The target, a THD domain-containing protein from Euteleosteomorpha: MSKTREDMKQSAFQRAQSSLKSFSRRVKREQSSCRAPISFLQLRANTNKQPDRRGNITVIPWTVSAQRGNTISQKENRIVVQEDGYYLVFGQVLFEGQRAFMGYVIQSWSSTEAETRPTELLRCLQDITVGAHDNTCYTAGTVHLLQGDELEMVVPFRPSALISLEADSTFFGLIQLN

The starting design, a 66-residue minibinder with three helices: SKELRRALKELRGIIAVLRMLGHHQVADVLSQLADIMEEYGRKGQEEIVDLIANVALMRMESFERQ

The predicted pose of the binder on its target:
């Protein structure tokens, strides 16, 4: 029974990955002949830097992994949007080390208020277990953003938990949906 | 598109398996992504669908590597 369930999981997983990859390659080929402007930005952890501690948070050093259009850009450790609209926000952090209760918040800052507090957009909370199959913390959601809003990922500092800077495992991004 | 319908079918399949195995968090995220892919696919917004498919792939790869 459990071996059959594992075989079914592996087979289904590989079929889904293959189908998504096949679809993605076809669309990219067609786009090379089209100028439809879809704005997006994906940041990945910068493997050439070390995470920095600022008080009670860990600052992940981001670098651009992929970008299109000019309405979503990186500003230091934040993502800035230049148009009102609906966006898919997504993030993932791979945590390493000892067992810990870890997570992060993706929040936004309005550029229009003199005394601003960030607005929490998404949160991810994970109980990190050594040797578990899922030591990642990821979330995604559709949010409404206004021109000039700045987004950031805030990771609470925990001495017993480490953040992997493998670029494919720690990322933060936005896709304009409108 | 025929390719998108197949990809969504396979993605829905793995979502069901993940829920059966108790991996609800990853299943919920993939389900949300699949729903957006389906909606924007019906609208003919194939570039958005492609970008979301890549987010789903990244999530699946990270889960598999755990």
């Amino acid at each position: 029974m459990s071996k059959t369930r594992e075989d079914m999981k592996q087979s289904a997983f590989q079929r889904a990955q293959s189908s998504l990859k096949s679809f993605s390659r076809r669309v990219k080929r067609e786009q090379s002949s089209c100028r439809a402007p879809i704005s997006f930005l994906q940041l990945r952890a910068n493997t050439n830097k070390q995470p920095d501690r600022r008080g009670n948070i860990t600052v992940i050093p981001w670098t651009v992994s992929a970008q299109r259009g000019n309405t979503i850009s990186q500003k230091e450790n934040r993502i800035v949007v230049q148009e009102d609209g609906y966006y898919l926000v997504f993030g993932q952090v791979l945590f390493e080390g000892q067992r810990a209760f870890m997570g992060y918040v993706i929040q936004s800052w309005s550029s229009t208020e003199a005394e601003t507090r960030p607005t929490e957009l998404l949160r991810c909370l994970q109980d990190i277990t050594v040797g578990a199959h899922d030591n990642t913390c990821y979330t995604a959601g559709t949010v409404h953003l206004l021109q000039g809003d700045e987004l950031e990922m805030v990771v609470p500092f925990r001495p017993s938990a480490l953040i992997s800077l493998e670029a494919d495992s720690t990322f933060f991004g936005l896709i304009q949906l409108n | 598109s025929k390719e998108l319908r197949r990809a969504l079918k396979e993605l829905r399949g793995i979502i069901a398996v993940l829920r059966m195995l108790g991996h609800h968090q990853v299943a919920d995220v993939l389900s949300q992504l699949a729903d957006i892919m389906e909606e924007y696919g019906r609208k003919g917004q194939e570039e958005i669908v492609d970008l979301i498919a890549n987010v789903a792939l990244m999530r699946m790869e990270s889960f598999e590597r755990q």

The site had two parts: a long target helix bearing Phe13, Ala16, Leu20 and Phe23, and a set of strands presenting Phe40, Leu88, Phe90 and Tyr138. Binder helix 1 followed the target helix, helix 2 faced the strands, and helix 3 reached both. All structures here were computed, and the binding outcomes are predictions drawn from them, not measurements. Each mutant was built on the best design so far, the baseline, and compared with it.

The first mutant was S1E+E3K+L4R. Binder Ser1 had grazed target Phe23, Leu4 had rested on that ring, and Glu3 had formed a salt bridge with target Arg26. The mutant was predicted to be a weaker hit than the baseline and was dropped. It could not be placed reliably, though putting positive charges near Arg26 seemed a plausible cause.

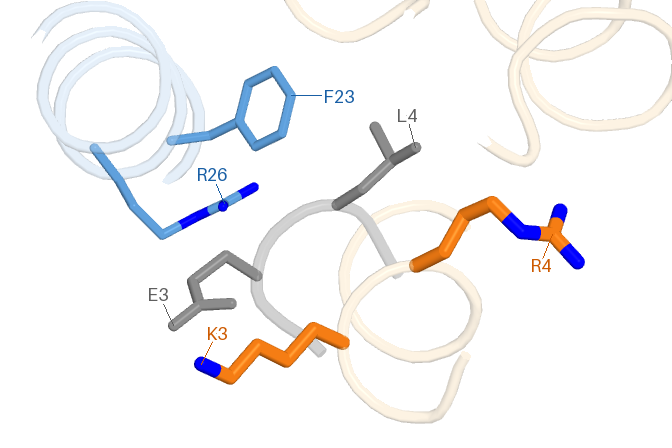
E3K and L4R laid onto the earlier pose by target Phe23 and Arg26, with old side chains gray, new ones orange and target residues blue. Each close-up shows one of several predicted models, with close polar atoms joined by dashes; the text counts only contacts that most of the models share.

I14Y changed a helix 1 isoleucine that lay against target Ala12, Phe13 and Ala16. The modelled complex bound far more tightly, and this became the baseline. The tyrosine sat on Ala12 and Phe13, while binder Val17 and Met20 gained contact with target Met8. Probably the small alanines left room for a broad ring beside Phe13.

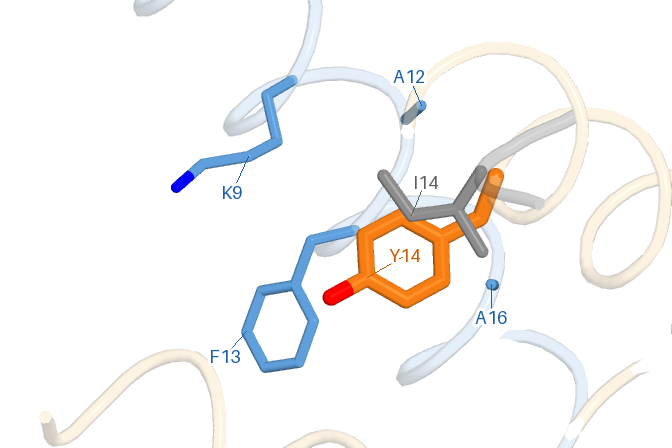
I14Y with target Lys9, Ala12, Phe13 and Ala16.

In helix 3, M60Q replaced a methionine that touched target Phe13, Ala16 and Leu20. The predicted effect on affinity was severely detrimental, and no dependable pose emerged. Glutamine is similar in size, so I suspected that its polar amide was unwelcome on this hydrophobic face.

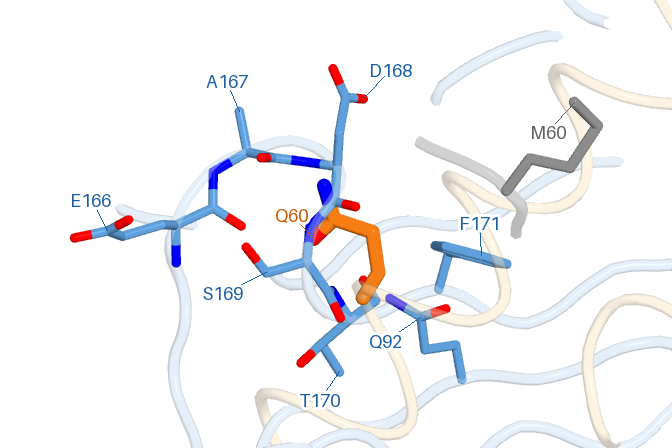
M60Q laid onto the earlier pose, with target Gln92 and Glu166 through Phe171.

Next came E10N+L18Y+Y40L. In binder helix 1, Glu10 had paired with target Arg15 and Leu18 had touched target Lys9; in helix 2, Tyr40 had leaned on target Leu177. With these changes the binder was expected to grip more tightly, and all three were carried forward. Asn10 stayed against Arg15 but traded the salt bridge for a hydrogen bond to target Ser19. Tyr18 had no steady partner, and Leu40 only brushed Leu177. The hydrogen bond may have helped, but no change was tested alone.

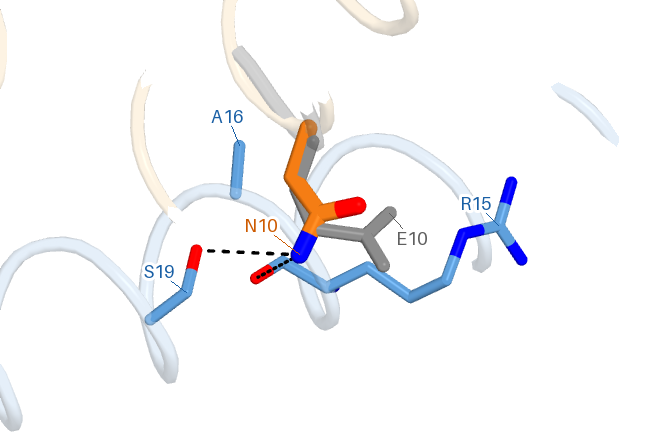
E10N with target Arg15, Ala16 and Ser19.

L4F+A7E+D50G altered binder Leu4, on target Phe23; Ala7, on target Ser19 and Leu20; and Asp50 in helix 3, which hydrogen-bonded to target Ser24 and paired with Lys28. The computed verdict was strongly destabilizing for binding, with no trustworthy placement. A glutamate in the alanine's close quarters was one possible cause, inseparable from the bulkier residue 4 and a helix-loosening glycine.

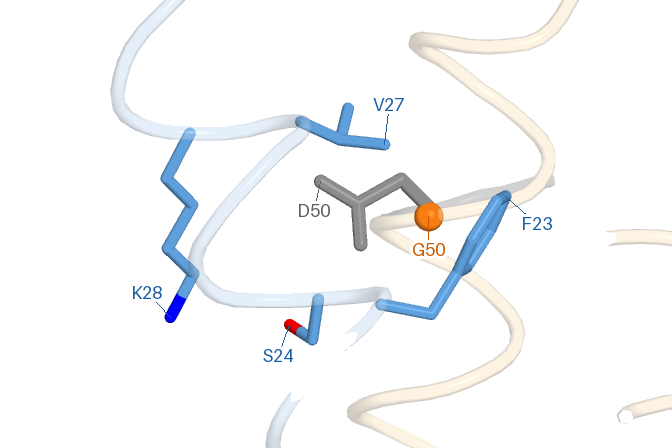
D50G with target Phe23, Ser24, Val27 and Lys28.

N10E+V29A+V55Q involved every binder helix: Asn10 had bonded to target Ser19, while Val29 and Val55 had sat on target Tyr138 and Phe90, respectively. This was predicted to be a much weaker hit. Glu10 recovered its salt bridge to target Arg15, Ala29 made no lasting contact, and Gln55 remained on Phe90. Poorer hydrophobic cover of the strands could explain the loss, though the reversion at 10 may have contributed.

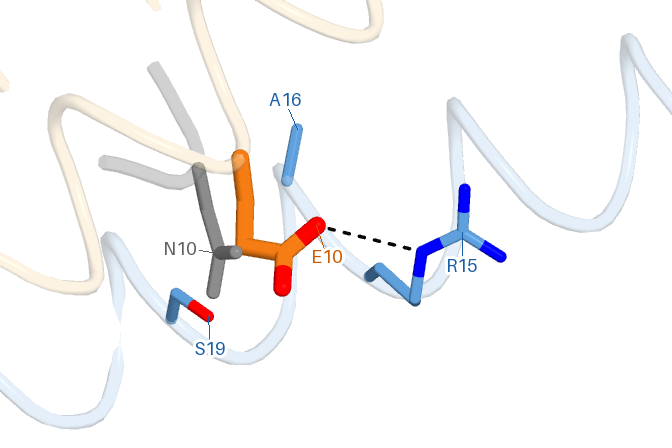
N10E beside target Arg15, Ala16 and Ser19.

L21R+V29L+V55E changed the same two valines, along with helix 1 Leu21, which had lain against target Arg5 and Lys9. The complex was predicted to bind far less tightly. The binder shifted: Arg21 found no stable partner, Leu29 moved to target Ile38, and Glu55 to target Leu177. An arginine facing basic residues and a carboxylate facing an aromatic ring could each have disfavored the old pose.

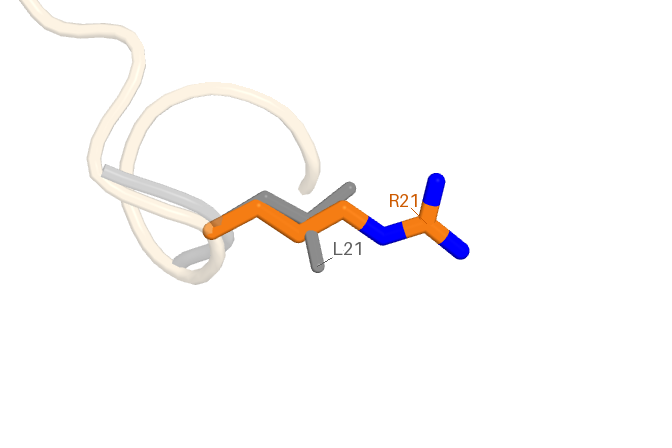
L21R with the old binder laid onto the new pose and no target residue near enough to draw.

In E3I+Y14M+L33W, the binder residues replaced were Glu3, paired with target Arg26; Tyr14, on target Ala12, Phe13 and Ala16; and helix 2 Leu33, on target Leu88. The expected effect on affinity was very detrimental. Ile3 still touched target Phe23 and Arg26, without the salt bridge. Met14 reached target Lys9, Ala12 and Phe13, and Trp33 lay across target Phe90, Tyr138 and Ala140. Binder Gln32 lost its hydrogen bond to the Ala140 backbone, hinting at crowding by the tryptophan, but the missing ring or charge could have mattered as much.

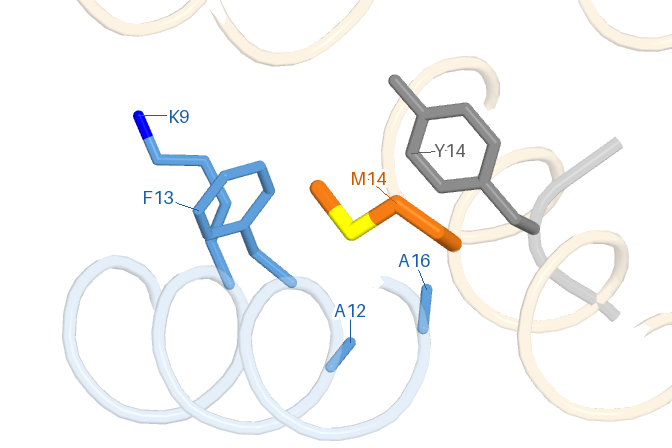
Y14M with target Lys9, Ala12, Phe13 and Ala16.

L51M exchanged a helix 3 leucine seated on target Phe40 and Ile175. Once it was made, the binder was predicted to grip far more loosely. Methionine kept both partners and added target Ile38, so the contacts did not explain the result. Perhaps the branched, less flexible leucine fitted better.

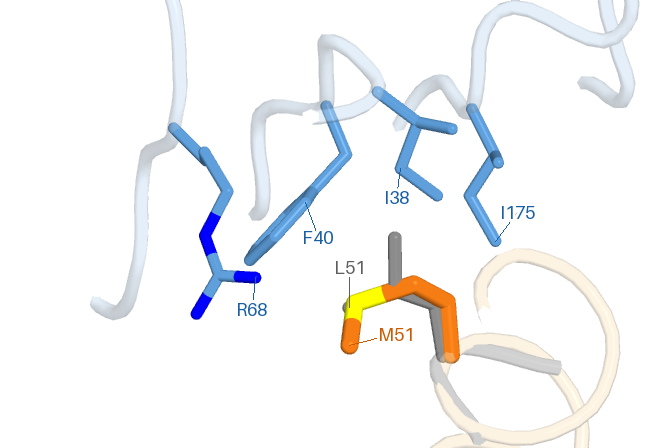
L51M among target Ile38, Phe40, Arg68 and Ile175.

Also in helix 3, I52P+M58E+F63N replaced Ile52, on target Leu88; Met58, on target Gln42 and Phe171; and Phe63, which skimmed target Asp134. The combination was computed to destabilize binding greatly, and its pose was uncertain. Proline within a helix and a charge against Phe171 were both reasonable suspects.

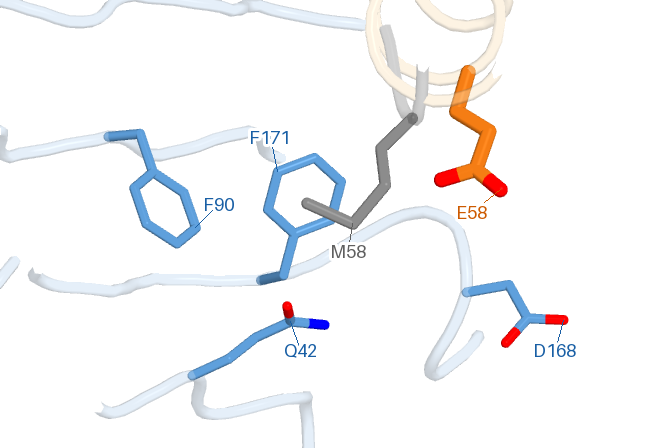
M58E laid onto the earlier pose, with target Gln42, Phe90, Asp168 and Phe171.

R59I replaced a helix 3 arginine that formed a salt bridge with target Asp134, hydrogen-bonded to Thr136 and lay on Tyr138. This binder was a stronger predicted hit and became the baseline. Ile59 kept only the Tyr138 contact, but binder Val26 joined it on that ring, Leu33 reached target Ala140, and Arg65 paired with target Glu166. Compact hydrophobic packing around Tyr138 apparently outweighed the arginine's polar bonds, which carry a cost in shed water.

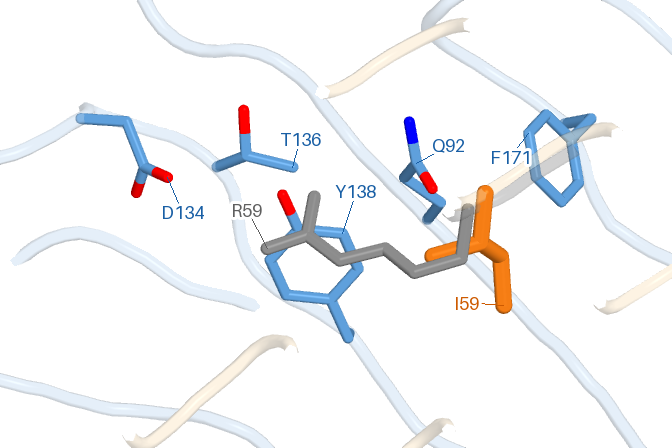
R59I with target Gln92, Asp134, Thr136, Tyr138 and Phe171.

E61D shortened a helix 3 glutamate that touched target Phe13, hydrogen-bonded to Gln17 and paired with Lys21. The modelled complex bound about as tightly as the baseline, which was retained. Asp61 kept just the bond to Gln17, suggesting that the salt bridge added little.

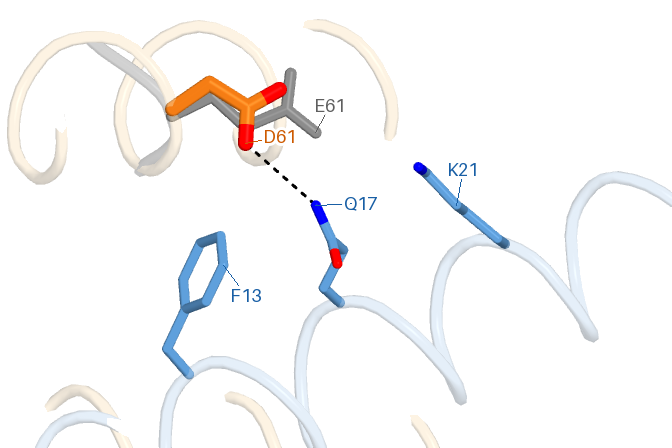
E61D with target Phe13, Gln17 and Lys21.

S1T+L11M+Q25A changed binder Ser1, hydrogen-bonded to target Arg26; helix 1 Leu11, in glancing contact with target Ala16; and helix 2 Gln25, bonded to target Gln126. Essentially no effect on affinity was expected, and the changes were left behind. Thr1 preserved its bond, Met11 remained marginal, and Ala25 settled on target Tyr138. Small gains and losses may have cancelled.

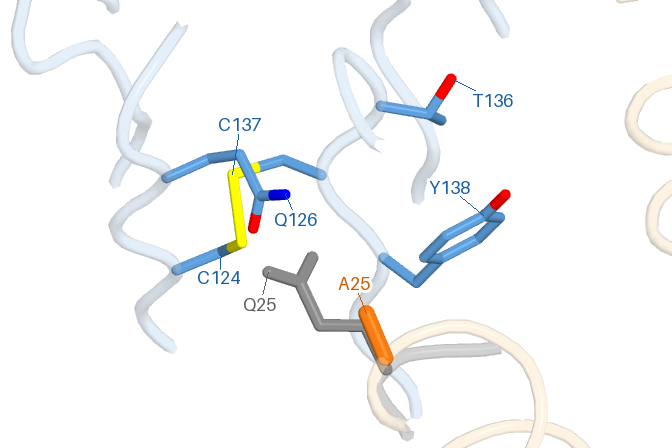
Q25A near target Cys124, Gln126, Thr136, Cys137 and Tyr138.

L11F put a ring in place of that same leucine at the edge of target Ala16. The predicted grip was about the same, so the baseline stood. Phe11 reached target Leu20, while binder Asn10 lost a hydrogen bond to the backbone of target Arg15, possibly an even trade.

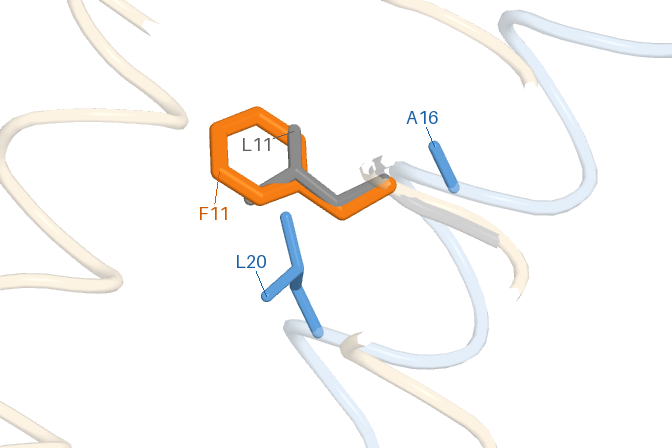
L11F with target Ala16 and Leu20.

D50Y replaced the helix 3 aspartate that engaged target Ser24, Val27 and Lys28. It was computed to be neutral for binding and was not kept. Tyr50 gave up the salt bridge but spread onto target Phe23 and hydrogen-bonded to target Gln31 and Arg68. The wider footprint brought no evident benefit, and the negative charge appeared dispensable.

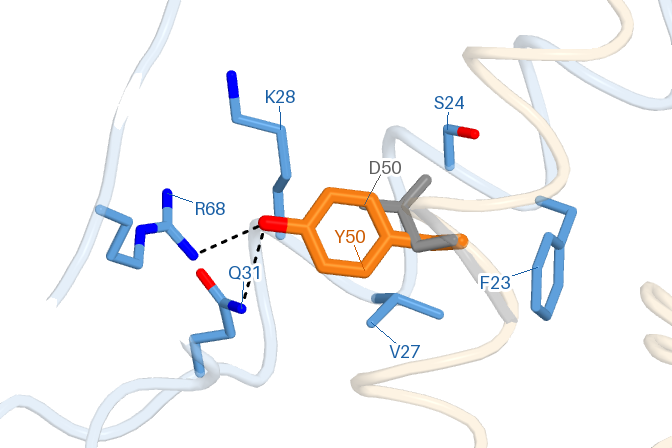
D50Y with target Phe23, Ser24, Val27, Lys28, Gln31 and Arg68.

V49A trimmed the neighbouring valine, which rested on target Phe23. The mutant was predicted to be a comparable hit, leaving the baseline in place. Ala49 still met the ring, and binder Asp50 and Ala53 now touched it too, perhaps making up for the lost bulk.

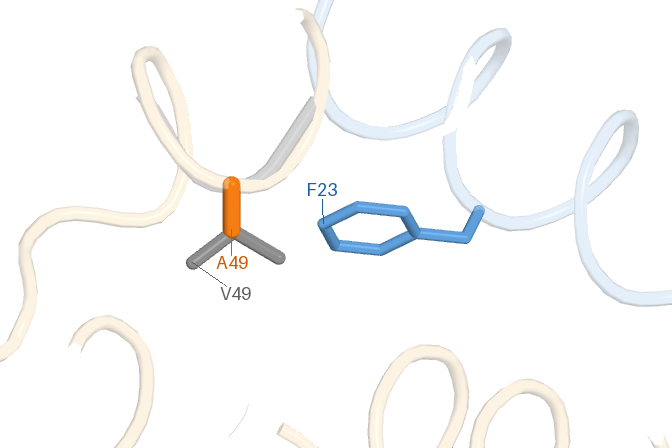
V49A beside target Phe23.

E46F changed a glutamate early in helix 3 that lay on target Phe23 and paired with Arg26. This complex was expected to bind about as tightly as the baseline and did not replace it. Phe46 stayed on Phe23, while both the salt bridge and binder Ser1's bond to Arg26 disappeared. Aromatic packing may have compensated, or those bonds may have been worth little.

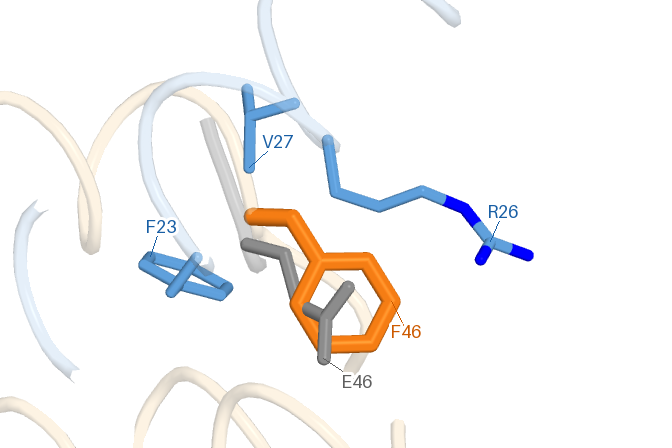
E46F with target Phe23, Arg26 and Val27.

The best design overall carried E10N+I14Y+L18Y+Y40L+R59I. It was predicted to bind far better than the start, with a confidently modelled interface.

Its sequence: SKELRRALKNLRGYIAVYRMLGHHQVADVLSQLADIMEELGRKGQEEIVDLIANVALMIMESFERQ

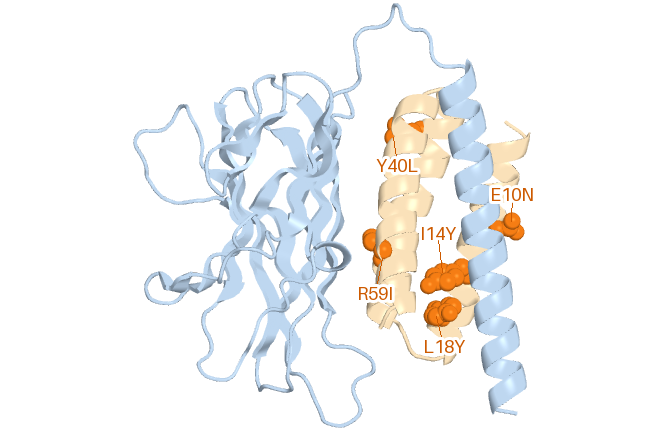
The whole final complex, with the target pale blue, the binder pale orange and side chains that differ from the start as orange spheres.

The predictions favored a binder that covered both parts of the site with well-fitted hydrophobic side chains. Against the target helix, the clearest preferences were tyrosine at binder position 14, beside target Ala12 and Phe13, and methionine over glutamine at 60. Against the strands, they were leucine over methionine at 51, on target Phe40 and Ile175, and isoleucine over arginine at 59, on target Tyr138. Support for binder Glu3, a small Ala7, a hydrogen-bonding Asn10, and nonpolar Leu4, Leu21, Val29, Leu33, Ile52, Val55 and Met58 was less direct, coming only from combined changes.

Binder positions 11, 46, 49, 50 and 61 tolerated the substitutions tried, and neither a salt bridge nor a larger footprint guaranteed better predicted affinity. The models argued for avoiding polar or charged groups on the hydrophobic faces and, more tentatively, positive charge near target Arg26, Arg5 and Lys9, and proline or glycine within binder helix 3.